The surface this binder covers on small ribosomal subunit protein uS7, from Cutibacterium acnes, is made of helices, neighbouring strands and the loop that forms the protein's C-terminal tail. It offers a mixture of charged, polar and hydrophobic side chains. All structures and binding outcomes here are computed predictions, and none comes from an experiment.

Target sequence: MPRKGPAPKRPVMVDPVYGSPLVSQLVSKILLDGKKTVAQNIVYTALEGCRAKNNTDPVQTLKRALDNIKPSLEVKSRRVGGATYQVPVEVKPARQTTLAMRWLVNFSRERREKTMAERLMNEILDASNGLGASVKRREDTHKMAEANRAFAHYRW

The binder is a 116-residue nanobody, numbered sequentially along its chain, and it starts as: EVQLVESGGGLVQPGRSLTLSCAASGFTVSDAVMGWYRQAPGKQRELVAAILGEVTTYADSVKGRFTISRDNAKNSIYLQMNSLRPEDTALYYCAALDLSTKRRYWGQGTQVTVSS

Modelled complex:
């Protein structure tokens, strides 16, 4: 008998291996079109690679990396009358995590290592030490926010 | 001496594309917040786009249509303007904010006119 009806919805899964919502979020950010097992393998391989390199709980390494990537300031467009201004704004905590995950994944993909797991591992390790392209993005984001305060006060 | 020299402006039809260039001398573009501003007749000069490192920001009116970029080897920035509209008609200025000195520099501008 053919089965009829809507496809089952997948539950939102807490990560079963590490028990960490951060790991689950990272898997979701890596995920490509329903290939969850591939995304999990990438993330788990990267995290165990971190453990092998620094003898530290890789969930703690990941947390340290994300804390170093999270921005506290960014610019936002604001329209006043007929003019548009860029103003510095504080980044809310949920958005800080969203940006940090986005940058971690995107800059990992730009790395030169052969596999995504190696790219992700090395970006996590670098960021956990205050290094790497993801941390640089945070620094420039803060500098842009401060520079826009100066621009906003410049008379035209 | 700091100089910013814009080029690439002109008359184009709506829906077409144009690329502006700004060559910088007297400082390194990667050390500054670089930006494009525009001023239409009778209006205030407004920020169009800015870049520092890989961080970019855009006016809402140009998001998805305009792209700012930087070439460190040529010490230049660019503005790729796609899907141009008549309201994009303005004098476009290159600007720099030197983060170490806090000095701001302007080019002389390049005219972009979008009309049928």
């Amino acid at each position: 008998m053919p089965r009829k009806g809507p496809a089952p919805k997948r539950p939102v899964m807490v990560d079963p291996v590490y028990g960490s919502p951060l790991v689950s979020q990272l898997v979701s950010k890596i995920l490509l079109d329903g290939k969850k097992t591939v995304a999990q393998n990438i993330v788990y391989t990267a995290l165990e690679g971190c453990r092998a390199k620094n003898n530290t709980d890789p969930v703690q390494t990941l947390k340290r990396a994300l804390d170093n990537i999270k921005p506290s300031l960014e610019v936002k467009s604001r329209r006043v009358g007929g003019a548009t201004y860029q103003v510095p704004v504080e980044v809310k905590p949920a958005r800080q995590t969203t940006l940090a995950m986005r940058w971690l994944v995107n800059f990992s993909r730009e790395r030169r290592e052969k596999t995504m797991a190696e790219r992700l591992m090395n970006e996590i390790l670098d960021a956990s030490n205050g290094l790497g392209a993801s941390v640089k993005r945070r620094e420039d984001t803060h500098k842009m926010a401060e520079a826009n305060r100066a621009f906003a006060h410049y008379r035209w | 001496e700091v100089q910013l020299v814009e080029s690439g402006g002109g008359l184009v039809q709506p829906g077409r594309s144009l690329t502006l260039s700004c060559a910088a001398s007297g400082f390194t573009v990667s050390d500054a917040v670089m930006g494009w501003y525009r001023q239409a007749p009778g209006k205030q000069r407004e920020l169009v786009a800015a870049i520092l490192g890989e961080v970019t920001t855009y006016a809402d009116s140009v998001k998805g249509r305009f792209t700012i970029s930087r070439d460190n080897a040529k010490n230049s920035i660019y503005l790729q303007m796609n899907s141009l509209r008549p309201e994009d008609t303005a004098l476009y200025y290159c600007a720099a904010l030197d983060l170490s000195t806090k000095r701001r520099y302007w080019g002389q501008g390049t005219q972009v006119t979008v009309s049928s």

Each mutant is made from the incumbent, the best design so far, and compared with it.

## L97S and R104F

Is the L97S, R104F mutant predicted to bind worse than the starting design?

Yes, worse. Both changes lie in CDR3, the third binding loop. Neither design can be placed reliably on the target, and neither change can be blamed alone.

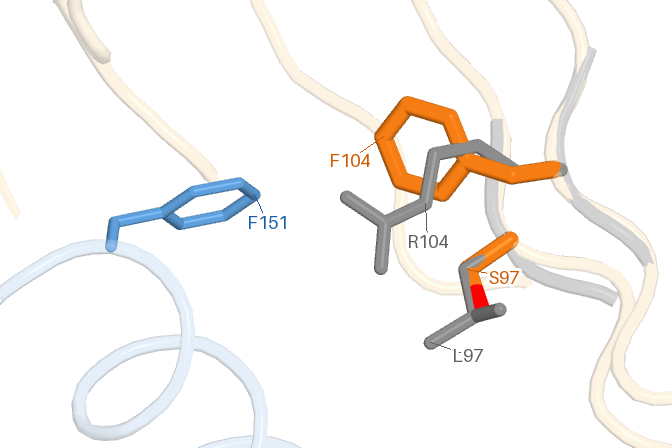
L97S and R104F near target Phe151, with the old binder laid onto the new pose, old side chains gray, new ones orange and target residues blue. Each close-up shows one of several predicted models, with close polar atoms joined by dashes; the discussion ignores those that don't recur across predictions.

## V55T

Would V55T be expected to weaken binding or strengthen it?

Weaken it. Threonine keeps the branched shape of this CDR2 valine but swaps a methyl for a hydroxyl. Lost hydrophobicity may matter, though there is no dependable pose to confirm it.

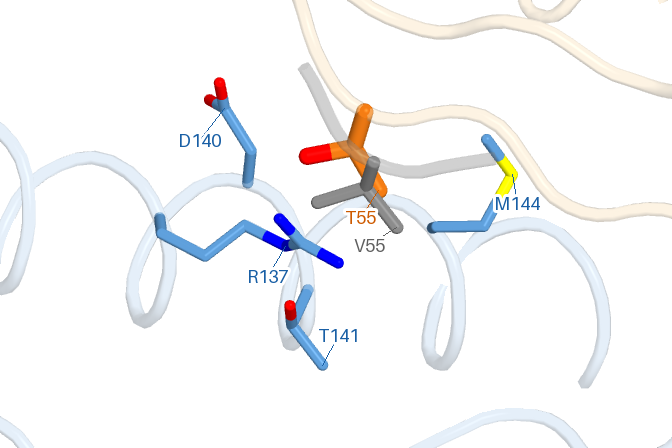
V55T with target Arg137, Asp140, Thr141 and Met144.

## Y58H

Is the predicted effect of Y58H beneficial, detrimental or neutral?

Neutral. A smaller ring at this CDR2 position leaves the binder's placement uncertain, and the tyrosine stays.

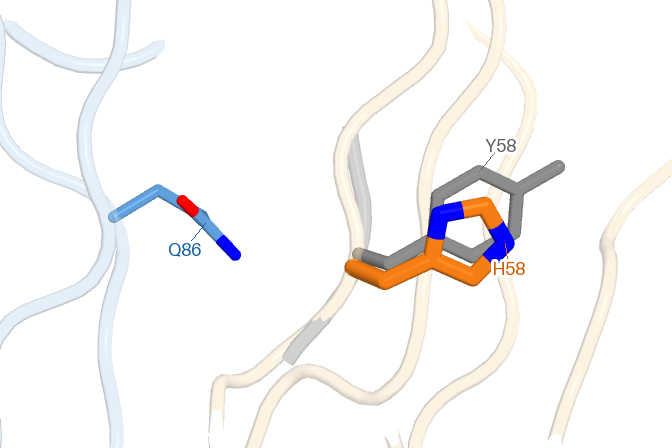
Y58H beside target Gln86.

## V55W

Is the V55W mutant computed to bind worse than the incumbent?

Yes, worse. The pose is still unresolved. Since a polar replacement and a bulky one both lose, this CDR2 position may prefer a compact hydrophobic side chain.

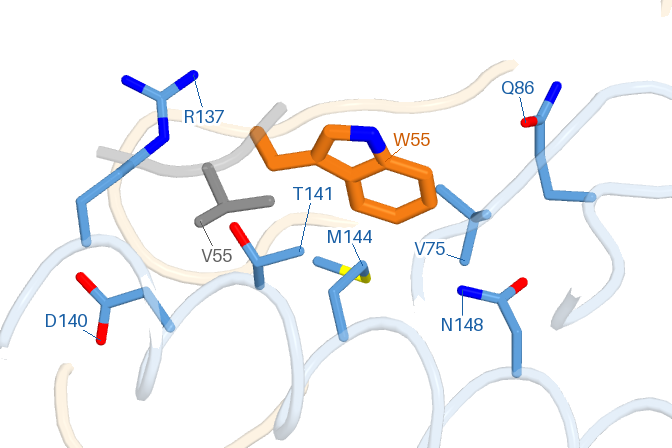
V55W amid target residues including Val75, Gln86, Thr141 and Met144.

## A59Y

Would A59Y make predicted binding worse or better?

Worse. A large aromatic ring replaces a methyl in CDR2, but there are no trustworthy contacts to explain the loss.

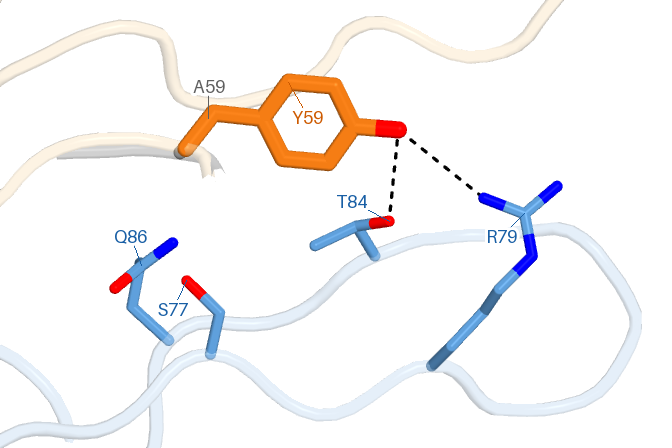
A59Y with target Ser77, Arg79, Thr84 and Gln86.

## G53S

Which word fits the modelled effect of G53S: beneficial, detrimental or neutral?

Detrimental. Glycine allows backbone angles that other residues resist, and CDR2 may need that freedom. With neither design settled on the target, this remains a guess.

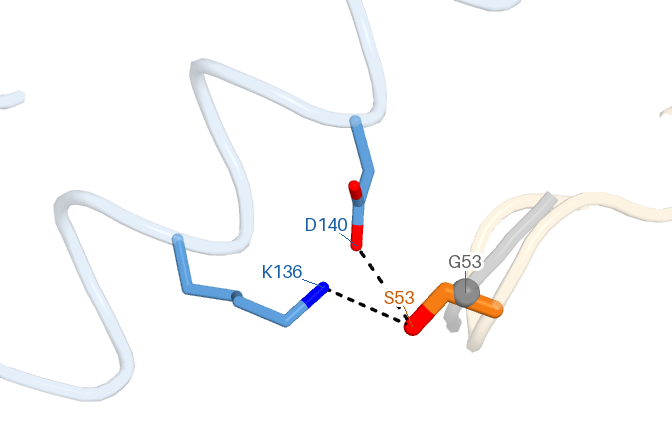
G53S near target Lys136 and Asp140.

## R104K

Is the R104K mutant expected to bind worse than the incumbent?

No, better, and it becomes the incumbent. The binder now takes a credible pose, with Lys104 of CDR3 resting against target Phe151. The positive charge is unchanged, so lysine's slimmer tip may simply fit beside the ring more easily.

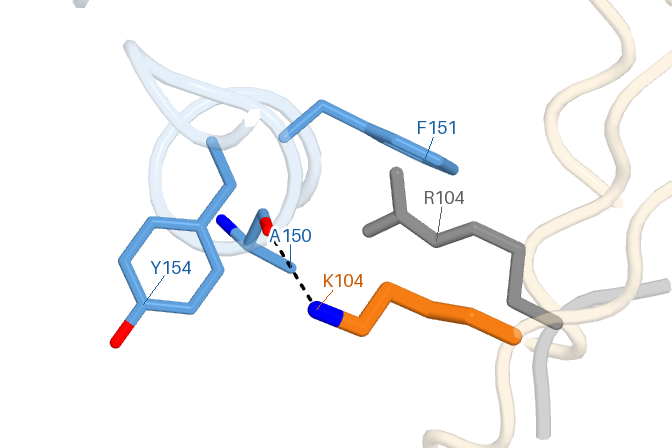
R104K with target Ala150, Phe151 and Tyr154.

## K104I

Would K104I lower or raise the predicted affinity?

Raise it greatly, and the change is carried forward. Where the binder's lysine meets only target Phe151, isoleucine lies against both Phe151 and Tyr154. A branched, uncharged side chain plausibly suits these two rings better.

The binder also repositions. Its Leu47 leaves target Gln86 to touch Trp156 and form a backbone-to-backbone hydrogen bond with Arg155, while its Tyr37 meets target Tyr154. This hold on the tail seems to outweigh the contacts lost between binder Val33 and target Met144, and between binder Leu97 and target Ala147.

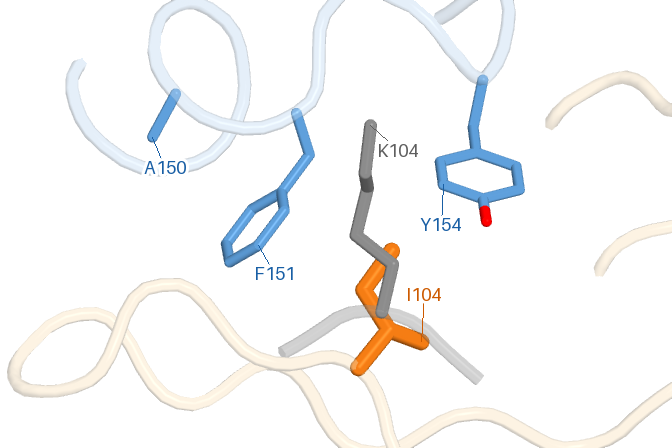
K104I with target Ala150, Phe151 and Tyr154.

## K102R

Is K102R predicted to help, hurt or make little difference?

It makes little difference, so the incumbent stays. In CDR3, Lys102 only grazes target Phe151, whereas arginine forms a salt bridge with target Glu146 and touches Ala150. Binder Gln44 also reaches target Arg155. The cost of pulling charged groups from water may cancel these gains.

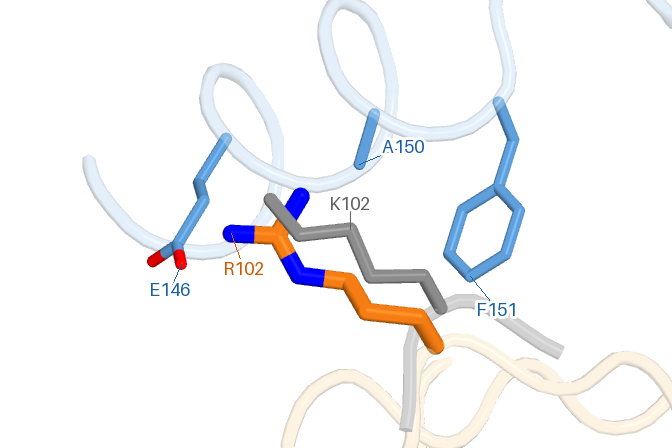
K102R with target Glu146, Ala150 and Phe151.

## L97V

Is the L97V mutant modelled as a weaker binder than the incumbent?

Yes, weaker. Leu97 in CDR3 spans target Phe151 and Trp156, while the shorter valine reaches only Phe151. Binder Tyr37 loses target Tyr154, binder Ala50 loses target Trp156, and the backbone bond to target Arg155 breaks. New contacts, including a hydrogen bond from binder Gln44 to that arginine, apparently do not compensate.

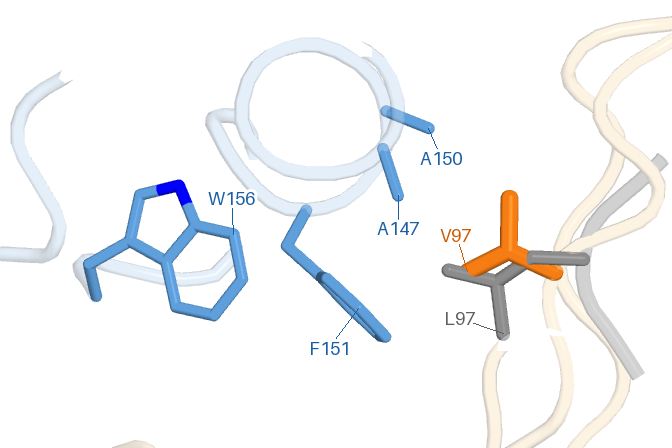
L97V with target Ala147, Ala150, Phe151 and Trp156.

## L52Y and L99E

Would L52Y with L99E make computed binding worse or better?

Far worse. In CDR2, tyrosine keeps leucine's contacts with target Asp140 and Lys143 and adds a hydrogen bond to that lysine. In CDR3, Leu99 lies along target Lys143, Glu146 and Ala147, but glutamate only brushes Lys143, perhaps repelled by Glu146. The binder shifts and loses its backbone bond to the tail. The effects of the two changes cannot be separated.

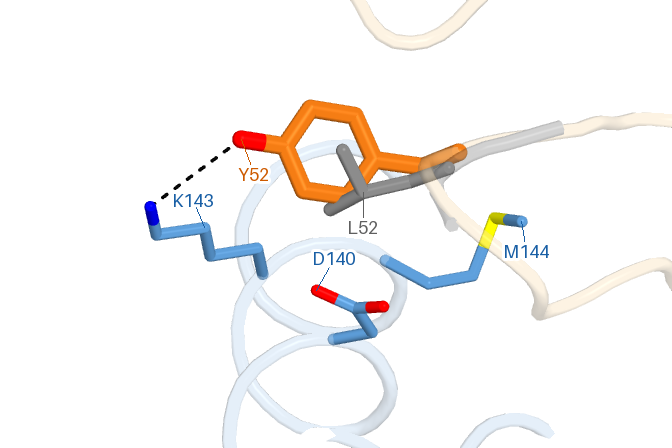
L52Y with target Asp140, Lys143 and Met144.

## G53R

Is G53R beneficial, detrimental or neutral for predicted binding?

Detrimental. Gly53 in CDR2 hardly meets target Asp140. Arginine forms a salt bridge with it, but also presses against the like-charged target Lys136. The pose moves, and binder Leu47 loses target Arg155 and Trp156. Because uncharged serine also loses here, a need for glycine's size or flexibility is a likelier explanation than repulsion alone.

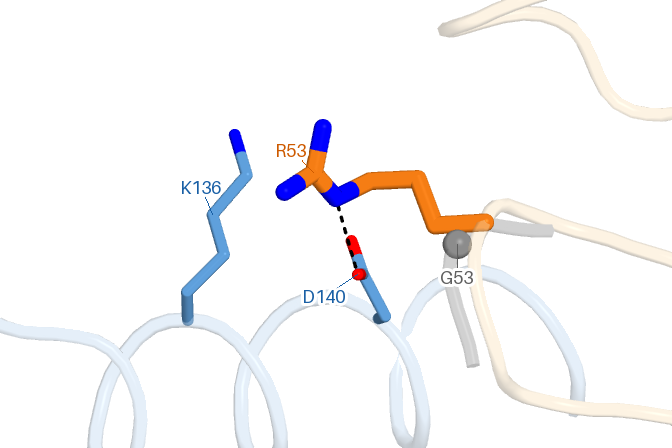
G53R near target Lys136 and Asp140.

## A50N and L99Y

Is the A50N, L99Y mutant predicted to bind worse than the incumbent?

Yes, worse. Ala50 in CDR2 touches target Met144 and Trp156, but the larger, polar asparagine keeps only Met144. In CDR3, Tyr99 gains a hydrogen bond to target Glu146 and gives up leucine's contact with Lys143. Binder Leu47 again parts from the tail, which may explain the loss, though either change could be responsible.

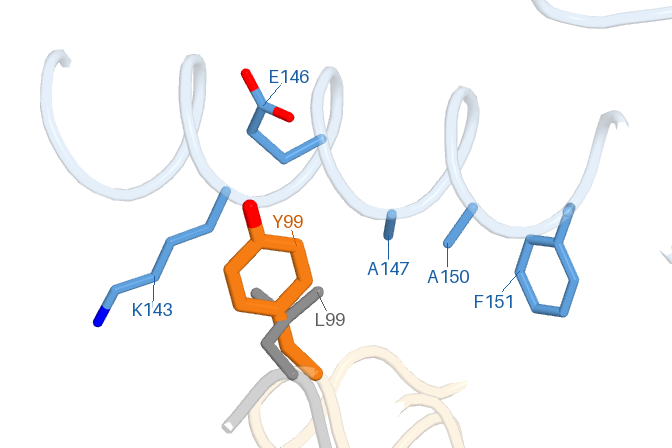
L99Y with target Lys143, Glu146, Ala147, Ala150 and Phe151.

## R103F

Would R103F be expected to worsen binding or improve it?

Worsen it greatly. Arg103 in CDR3 only skims target Phe151, and phenylalanine finds no lasting partner, so local contacts do not explain so large a loss. The effect may be indirect, through the loop's shape: binder Tyr37 loses target Tyr154, and binder Leu47 loses target Arg155 and Trp156.

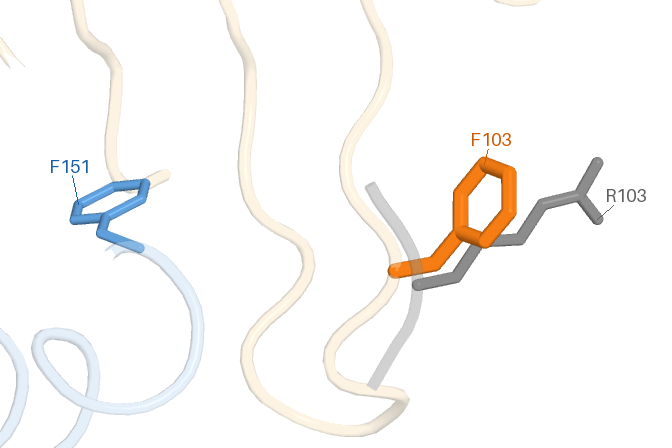
R103F with target Phe151.

## E54D

Is the computed effect of E54D helpful, harmful or neutral?

Neutral, and the incumbent stays. Glu54 in CDR2 leans on target Phe107 but sits near the like-charged target Glu110. The shorter aspartate only grazes target Phe107 and Arg137, so reduced repulsion may balance reduced packing.

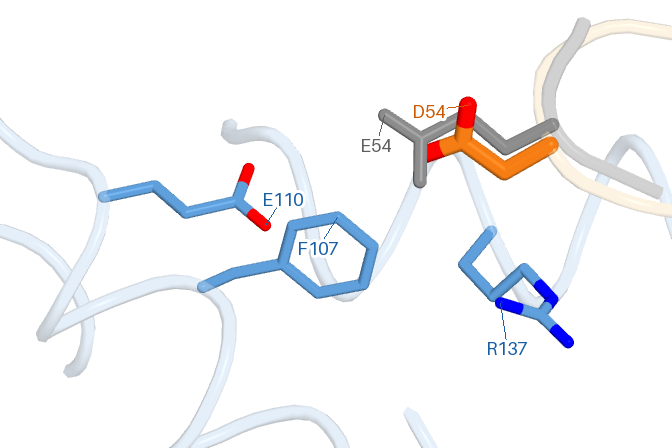
E54D with target Phe107, Glu110 and Arg137.

## L52N and T57V

Is the L52N, T57V mutant expected to bind worse than the incumbent?

Yes, far worse. In the incumbent's CDR2, Leu52 rests on target Asp140 and Lys143, and Thr57 hydrogen-bonds to target Gln86. The mutant makes the first polar, removes the hydroxyl from the second, and can no longer be placed reliably. Either change, or both, could be the cause.

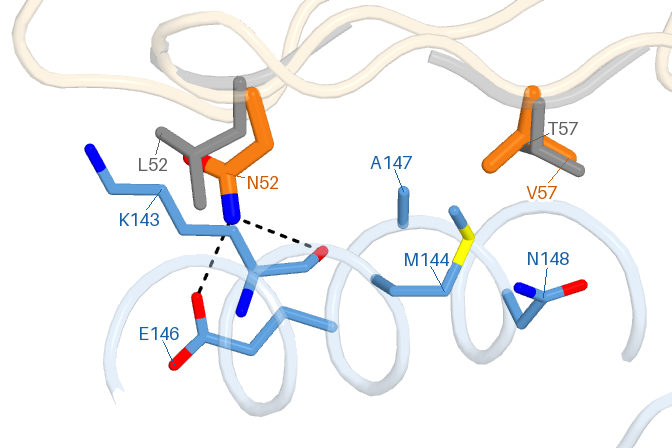
L52N and T57V with target Lys143, Met144, Glu146, Ala147 and Asn148, the old binder laid onto the new pose.

## L52I and E54D

Would L52I with E54D make predicted binding worse or better?

Better, and both CDR2 changes are kept. Isoleucine retains leucine's contacts with target Asp140 and Lys143 and adds the hydrophobic Met144. Binder Asp54 again eases away from target Phe107 and Glu110, and binder Arg45 now meets target Tyr154. Since E54D alone is neutral, L52I probably supplies the gain, although the two may cooperate.

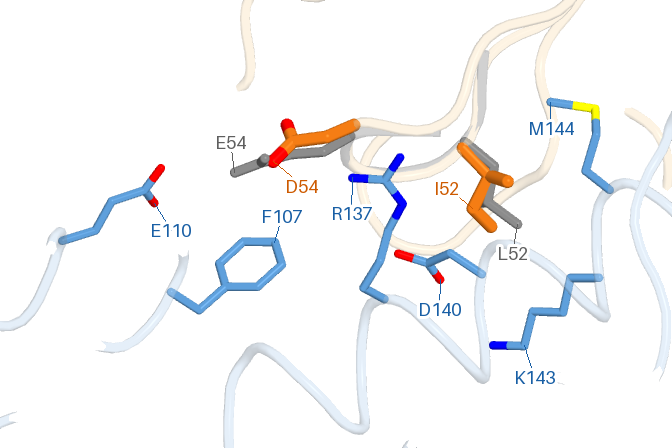
L52I and E54D with target Phe107, Glu110, Arg137, Asp140, Lys143 and Met144.

## What the target wants

The best design overall carries L52I, E54D and R104I, the last reached by way of lysine, and is predicted to bind far better than the start.

Its sequence: EVQLVESGGGLVQPGRSLTLSCAASGFTVSDAVMGWYRQAPGKQRELVAAIIGDVTTYADSVKGRFTISRDNAKNSIYLQMNSLRPEDTALYYCAALDLSTKRIYWGQGTQVTVSS

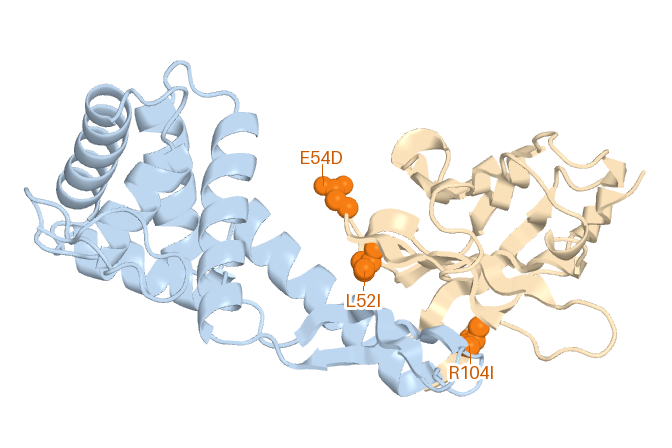
The whole final complex, with the target pale blue, the binder pale orange and side chains that differ from the start as orange spheres.

The predictions favor aliphatic side chains against the target's C-terminal aromatic residues: binder Ile104 on target Phe151 and Tyr154, and binder Leu97, long enough to span target Phe151 and Trp156. The nanobody's framework completes this hold. Its Tyr37, Arg45 and Trp106 gather at target Tyr154, and its Leu47 touches target Trp156 while pairing backbones with Arg155.

Along the target's helix from Arg137 to Ala147, the favored binder presents small or medium hydrophobic residues: Ala50, Ile52 and Val55 around target Met144, and Leu99 against target Lys143, Glu146 and Ala147. Binder Thr57 and the backbone at Tyr58 add hydrogen bonds to target Gln86. The case for binder Ala50, Thr57 and Leu99 is less direct, since each is changed only in a double mutant.

The predictions disfavor replacing binder Gly53, putting a polar or bulky residue at 55, shortening 97, or placing an aromatic ring at 59 or 103. They also give no reward for a new salt bridge or hydrogen bond that comes with a looser hold on the target's tail.